# Minibinder design against a Bacillota phage tail fibre protein

The target is a phage tail fibre protein N-terminal domain-containing protein from Bacillota.

Target sequence: MNENSVITKTRRRKLCMAASDPEKPLAVITHVAFGNGGVNGSGEPLVPLETQTALNSELARYEVESVTYPAETTARYAVTIPKDALVGEEISEAALVDSDGDVVAIKTMYPKKKDEDVSFTFEFDDEF

Starting binder sequence: MRRIERIRIYSDGITVTFDTPEPVEVFVEEDGDEVILILKDEKGNVVATYRDRKDDIVYYRINQ

Predicted starting complex, target first:
Amino acid sequence: MNENSVITKTRRRKLCMAASDPEKPLAVITHVAFGNGGVNGSGEPLVPLETQTALNSELARYEVESVTYPAETTARYAVTIPKDALVGEEISEAALVDSDGDVVAIKTMYPKKKDEDVSFTFEFDDEF
Amino acid sequence: MRRIERIRIYSDGITVTFDTPEPVEVFVEEDGDEVILILKDEKGNVVATYRDRKDDIVYYRINQ
């Protein structure tokens, strides 16, 4: 069990409705949002709350560029932060965002500092 | 002396791949139960850092 990640209550509600109401299909994941609000004053990852509807301090969002399935019930979403984006920022939180704009999963992490002339490709495993 | 243009790191359900326009050197520093990967260009400039718990991280060498 990973204390640094959570599936939001918003996602749980949407899953419930998608399974039971044919007029409410589940929105697909379209973006990953990144932020620098995922750590406490000592630089340690915070425990995200399932009641959150947003990152603590969002910096940017990027479109999912690919989805792969490393396991039967695991979707892996890939996004790339370009070399000239988020330069000098310390990334410590990320969220999966669906096509309705809803934050459906949040993960905190130790800070990853990006400087110029390097692109970061993040792949997030969404396990069911 | 081997320079790497792509580094792939898996930890805790996240894989981070660093792509650089030119080769980088990877330096590893330990800080208690944490480890810091420091990527430097040929001029010695730090272009990225990656910190995580030592026990959670899996390094992958990526050929170019």
């Amino acid at each position: 069990m990973n204390e640094n990640s959570v599936i939001t209550k918003t996602r749980r509600r949407k899953l419930c409705m998608a399974a039971s109401d044919p007029e409410k299909p589940l929105a697909v994941i379209t973006h990953v949002a990144f932020g620098n609000g995922g750590v406490n004053g000592s630089g340690e990852p915070l425990v995200p709350l399932e009641t959150q509807t947003a990152l603590n301090s969002e910096l940017a969002r990027y479109e999912v560029e690919s989805v792969t399935y490393p396991a039967e019930t695991t979707a892996r979403y890939a996004v790339t932060i370009p070399k000239d984006a988020l330069v000098g920022e310390e990334i410590s939180e990320a969220a999966l965002v669906d096509s309705d704009g809803d934050v459906v999963a949040i993960k905190t992490m130790y800070p990853k500092k990006k400087d110029e002339d390097v692109s970061f490709t993040f792949e997030f495993d969404d396990e069911f | 002396m081997r320079r790497i243009e792509r580094i792939r790191i898996y930890s805790d359900g996240i894989t981070v791949t660093f792509d650089t326009p030119e080769p980088v050197e990877v330096f590893v520093e330990e800080d208690g139960d944490e480890v810091i990967l420091i990527l430097k260009d040929e001029k010695g400039n730090v272009v990225a850092t990656y910190r995580d718990r030592k026990d959670d991280i899996v390094y992958y060498r990526i050929n170019q």

All structures and mutation effects described here come from computation, not from experiment.

## 1. Candidate E34L

With E34L, the binder's predicted hold on the target tightens. Glu34, on binder strand 4, lies against target Tyr110 and hydrogen-bonds to it. Leucine gives up the bond but keeps the packing, which suggests that a nonpolar partner for the ring is worth more than the polar link. This candidate becomes the parent sequence.

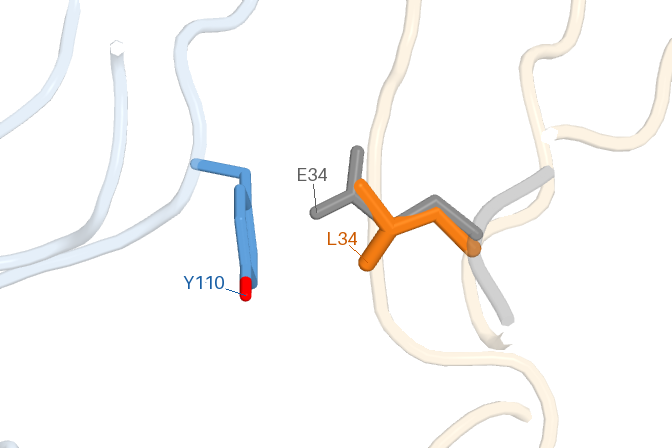
E34L beside target Tyr110, with the old side chain in gray, the new one in orange and target residues in blue. Dashes in these pictures mark polar contacts in a single prediction; a bond that most other predictions lack is treated as absent in the text.

## 2. Candidate L34K

If L34K is tested, it should come out behind the parent sequence. Lysine still rests on target Tyr110 and adds a salt bridge to target Glu44. That bridge apparently does not repay the cost of partly removing a charged group from water. Leu34 stays.

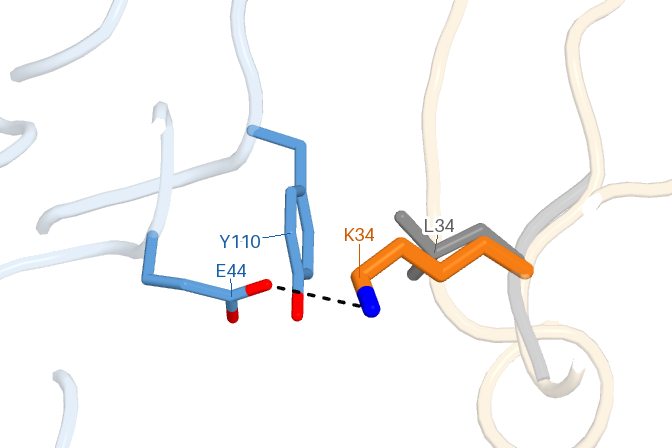
L34K with target Glu44 and Tyr110.

## 3. Candidate D12E+T17I+F18Y+D52E

D12E+T17I+F18Y+D52E is predicted to make the binder far inferior to the parent sequence. Glu12, in a binder loop, trades aspartate's contacts with target Met1 and Lys107 for hydrogen bonds to Asn2 and Asn4. On strand 2, Ile17 adds packing against target Thr121, and Tyr18 stays on target Val118 and Phe120. Glu52, on strand 5, gains a salt bridge to target Lys112.

Meanwhile, binder Thr20, Val47 and Ala48 lose contacts with target Val118, Asp115 and Phe120, respectively. These losses may outweigh the gains, but no single mutation can be blamed. None is kept.

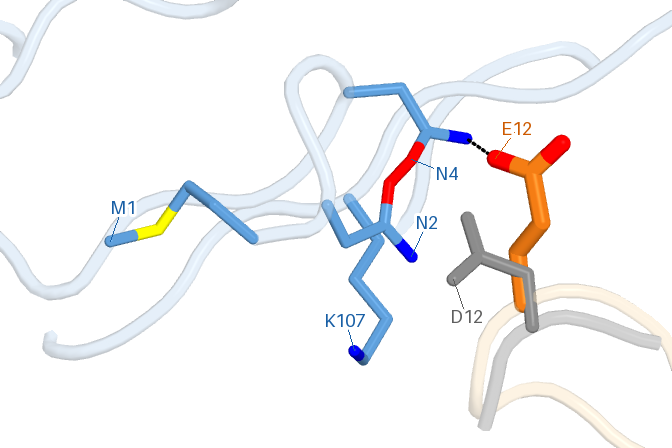
D12E with target Met1, Asn2, Asn4 and Lys107.

## 4. Candidate R8K

R8K makes essentially no difference to predicted complex formation. Arg8, on binder strand 1, forms a salt bridge with target Glu123 but sits near the like charge of target Arg76. Lysine only grazes Glu123, so the lost attraction and the relieved repulsion may cancel. The parent sequence keeps Arg8.

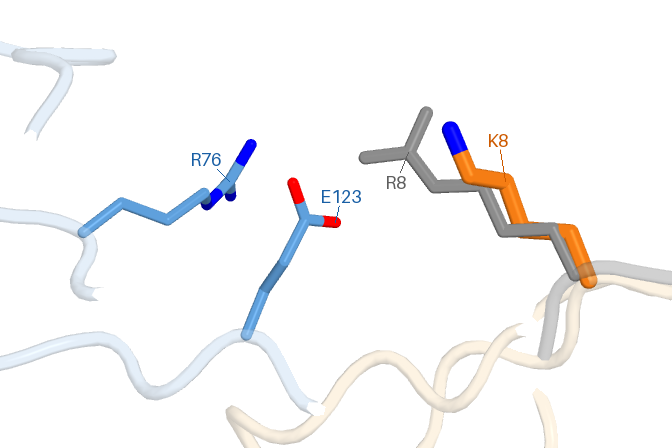
R8K with target Arg76 and Glu123.

## 5. Candidate F18Q

The F18Q variant is expected to bind far less strongly than the parent sequence. Binder Phe18 covers target Val118 and Phe120, and a polar amide is probably a poor match for that hydrophobic patch. The variant cannot be placed reliably on the target, so its contacts are unknown. Phe18 stays.

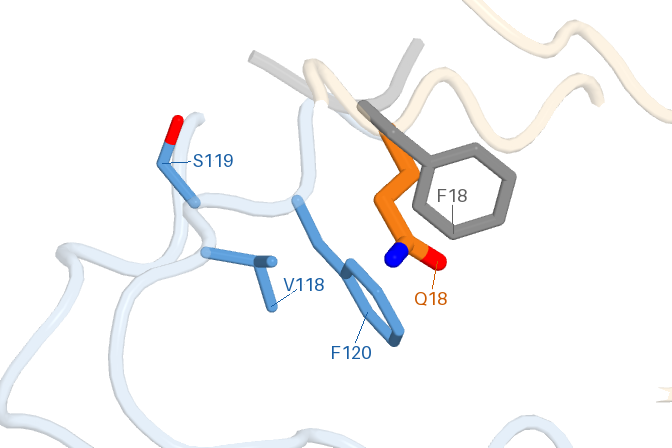
F18Q with target Val118, Ser119 and Phe120.

## 6. Candidate F18R+D19N+L34M+R53Y

F18R+D19N+L34M+R53Y versus the parent sequence is roughly a tie in predicted binding. Arg18 preserves the packing against target Val118 and Phe120, plausibly through its hydrocarbon stem, and forms a salt bridge with target Asp115. Asn19 adds hydrogen bonds to target Ser119 and Thr121. Met34 stays against target Tyr110, while Tyr53 largely loses arginine's contact with that ring, along with its salt bridge to target Glu3.

Among other shifts, binder Asp52 gains a salt bridge to target Lys112, and binder Asp12 loses one to target Lys107. Gains and losses seem to balance, and the parent sequence stands.

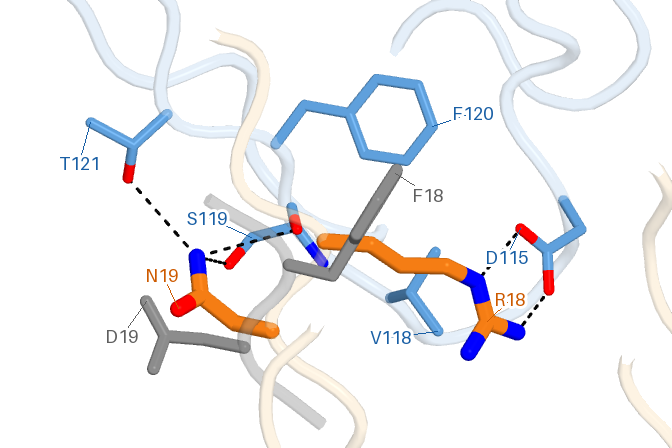
F18R+D19N with target Asp115, Val118, Ser119, Phe120 and Thr121.

## 7. Candidate R8K+D12E+D19Q+T49D

With R8K+D12E+D19Q+T49D, the modelled hold on the target loosens. Lys8 drops the salt bridge to target Glu123, and Glu12 leaves target Met1 and Lys107, bonding to Asn2. Gln19 and Asp49 preserve the backbone pairing with target Ser119 and Lys113, respectively, and Asp49 makes further contact with that lysine. Since R8K alone is about neutral, losing Lys107 is a plausible cause, although D12E is not isolated. The set is discarded.

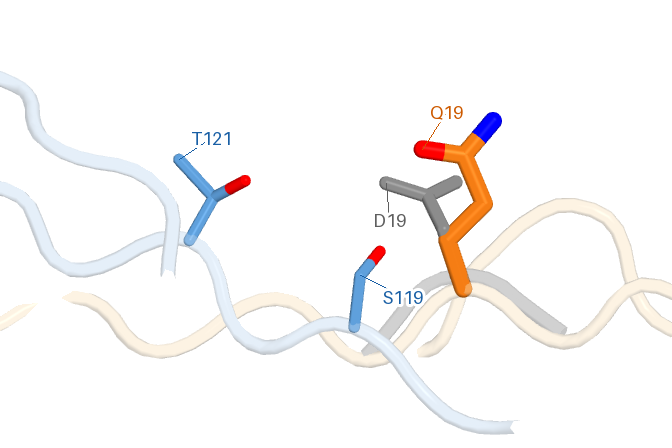
D19Q with target Ser119 and Thr121.

## 8. Candidate L34Y

If L34Y is tested, it should fall far behind the parent sequence. Leucine fits against target Tyr110, whereas the tyrosine variant yields no trustworthy arrangement of the complex. A large, rigid ring may be hard to accommodate here. Leu34 is retained.

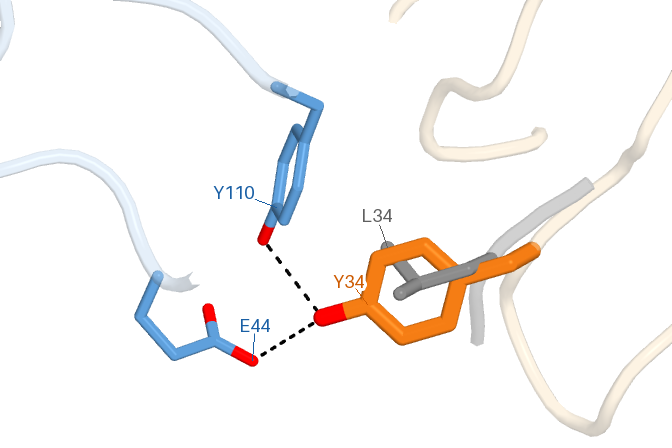
L34Y with target Glu44 and Tyr110.

## 9. Candidate L34V

In predicted binding, L34V leaves the binder about on par with the parent sequence. Valine meets target Tyr110 as leucine does, suggesting that aliphatic character matters more than exact length. The mutation is not carried forward.

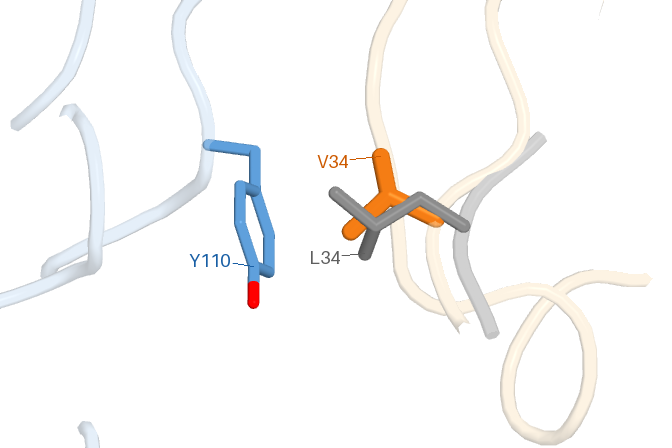
L34V beside target Tyr110.

## 10. Candidate R8A+I14E+A48L+R53E

The computed consequence of R8A+I14E+A48L+R53E for complex formation is a large loss. In the parent sequence, Ile14 of strand 2 nestles among target Lys107, Met109, Phe122 and Phe124, a largely hydrophobic setting where a carboxylate is probably costly. Leu48 could crowd target Phe120, and replacing Arg8 and Arg53 removes the partners of target Glu123 and Glu3. No dependable structure emerges to distinguish these explanations, and the set is dropped.

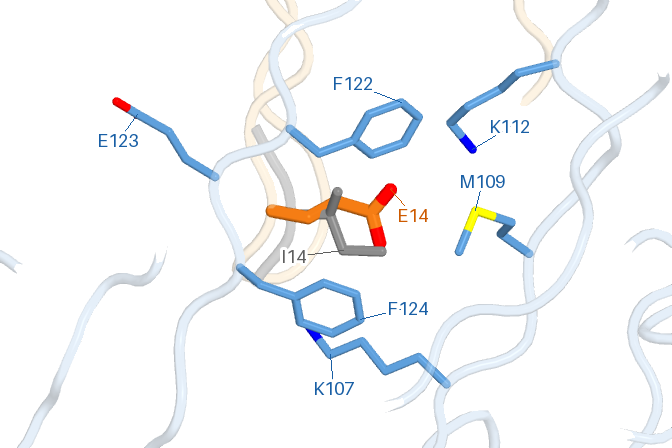
I14E with target Lys107, Met109, Lys112, Phe122, Glu123 and Phe124.

## 11. Candidate I14V

The I14V variant is predicted to bind about as strongly as the parent sequence. The shorter side chain no longer reaches target Met109 but still meets Lys107, Phe122 and Phe124, so the methionine contact appears dispensable. The parent sequence is unchanged.

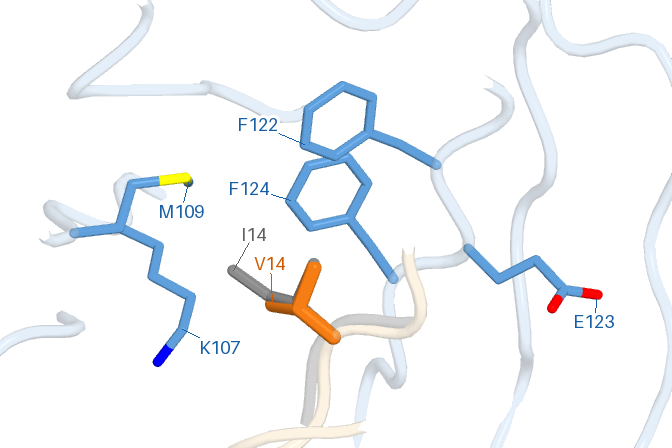
I14V with target Lys107, Met109, Phe122, Glu123 and Phe124.

## 12. Candidate D12F+Y50E+R51I+R53N

Between D12F+Y50E+R51I+R53N and the parent sequence, the predicted advantage lies heavily with the parent. Phe12 cannot make aspartate's salt bridge to target Lys107. The other mutations alter binder strand 5, where Tyr50 lies along target Lys112 and both arginines lean on target Tyr110. The variant's placement is uncertain, and the loss cannot be assigned to one position. None of the mutations is kept.

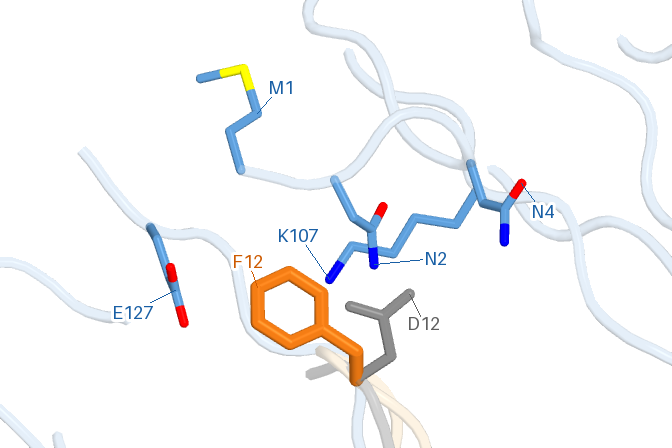
D12F with target Met1, Asn2, Asn4, Lys107 and Glu127.

## 13. Candidate D12S+V16A+A48E+D52P

With D12S+V16A+A48E+D52P, the predicted hold loosens greatly. No reliable complex is obtained, so any explanation rests on the parent's contacts. Ser12 removes the charge facing target Lys107, Ala16 shrinks a side chain touching target Lys112 and Phe122, and Glu48 brings a charge toward target Phe120. Pro52 may also distort binder strand 5. The parent sequence stands.

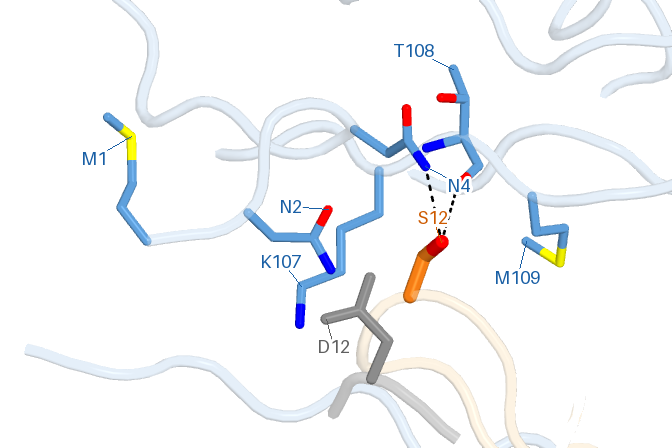
D12S with target Met1, Asn2, Asn4, Lys107, Thr108 and Met109.

## 14. Candidate I14T+F18V+T20A+P21S

If I14T+F18V+T20A+P21S is tested, it should come out ahead of the parent sequence. Thr14 keeps only target Phe124 as a packing partner but hydrogen-bonds to target Lys107. Val18 still covers target Val118 and Phe120, while Ala20 mostly withdraws from Val118. In the following loop, Ser21 exchanges proline's faint contact with target Asp117 for a hydrogen bond to target Lys83.

Elsewhere, binder Val16 and Val47 gain packing against target Phe120 and Asp115, and binder Arg51 pairs with the backbone of target Pro111, although binder Arg8 and Asp12 lose their salt bridges. Smaller side chains may let the strands settle closer, but the credit belongs to the set. It becomes the parent sequence.

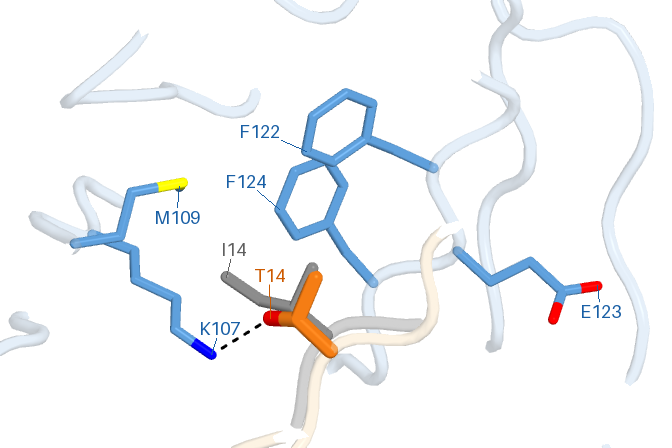
I14T with target Lys107, Met109, Phe122, Glu123 and Phe124.

## 15. Candidate L34Y

On this background, L34Y is predicted to make the binder far inferior to the parent sequence. Tyrosine keeps leucine's contact with target Tyr110 and adds hydrogen bonds to it and to target Glu44. Binder Asp12 regains its salt bridge, but binder Asp12, Thr14 and Val47 lose contacts with target Asn2, Lys107 and Asp115, respectively. The local contacts do not explain so large a loss, though the ring may shift how the binder sits. Leu34 stays.

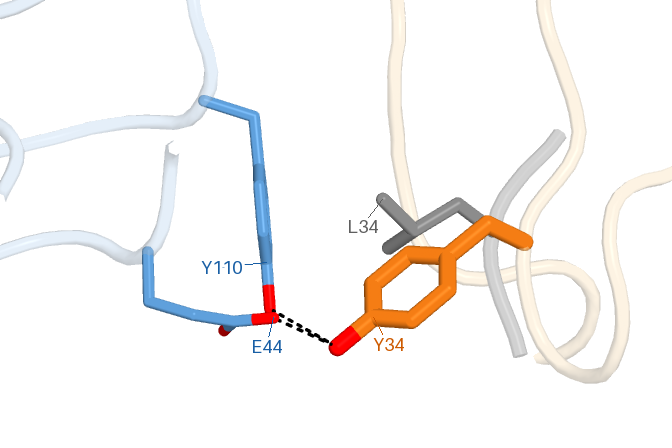
L34Y beside target Glu44 and Tyr110.

## 16. Candidate T15I

T15I brings a gain in predicted complex formation. Like threonine, this strand 2 isoleucine lies against target Glu123 and pairs with its backbone, but it also reaches target Arg76, probably using the nonpolar stems of both charged residues. Binder Arg8 and Asp12 recover their salt bridges to target Glu123 and Lys107, and Asp12 adds a hydrogen bond to target Asn4. The mutation is kept.

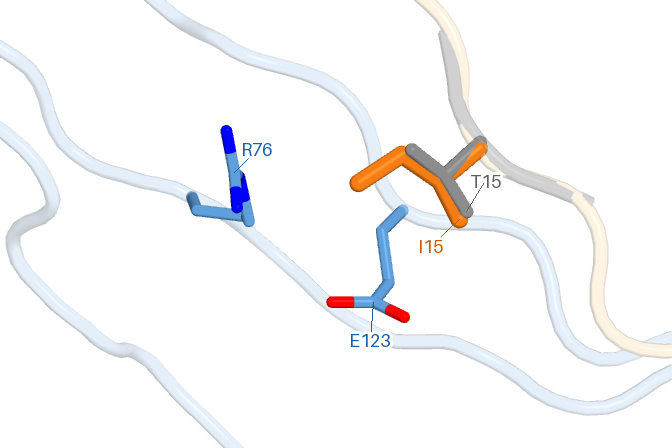
T15I with target Arg76 and Glu123.

## What the target wants from a binder

The best design overall is E34L+I14T+T15I+F18V+T20A+P21S. It is predicted to bind far better than the starting design, and its interface is modelled with confidence.

Final binder sequence: MRRIERIRIYSDGTIVTVDASEPVEVFVEEDGDLVILILKDEKGNVVATYRDRKDDIVYYRINQ

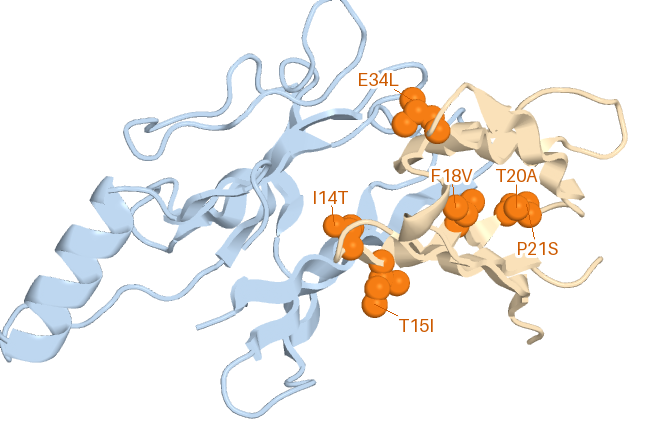
The whole final complex, with the target in pale blue, the binder in pale orange and side chains that differ from the start as orange spheres.

The predictions favor a binder that pairs backbones with the target along two strands. Binder positions 15, 17 and 19 bond to target Glu123, Thr121 and Ser119, while positions 47, 49 and 51 bond to target Asp115, Lys113 and Pro111.

Compact nonpolar side chains at binder positions 16, 18 and 48 suit the patch formed by target Val118, Phe120 and Phe122. Position 14 accepts isoleucine, valine or, alongside other mutations, threonine against target Phe124. Isoleucine is favored over threonine at 15, and leucine or valine at 34 suits target Tyr110. Asp12, facing target Lys107, appears worth keeping, although its replacements all come with other mutations.

The predictions argue against glutamate, lysine and tyrosine at binder position 34, and against glutamine at 18. Glutamate at 14 or 48 is also suspect, on evidence from combined mutations only. An added salt bridge or hydrogen bond does not by itself ensure better predicted binding.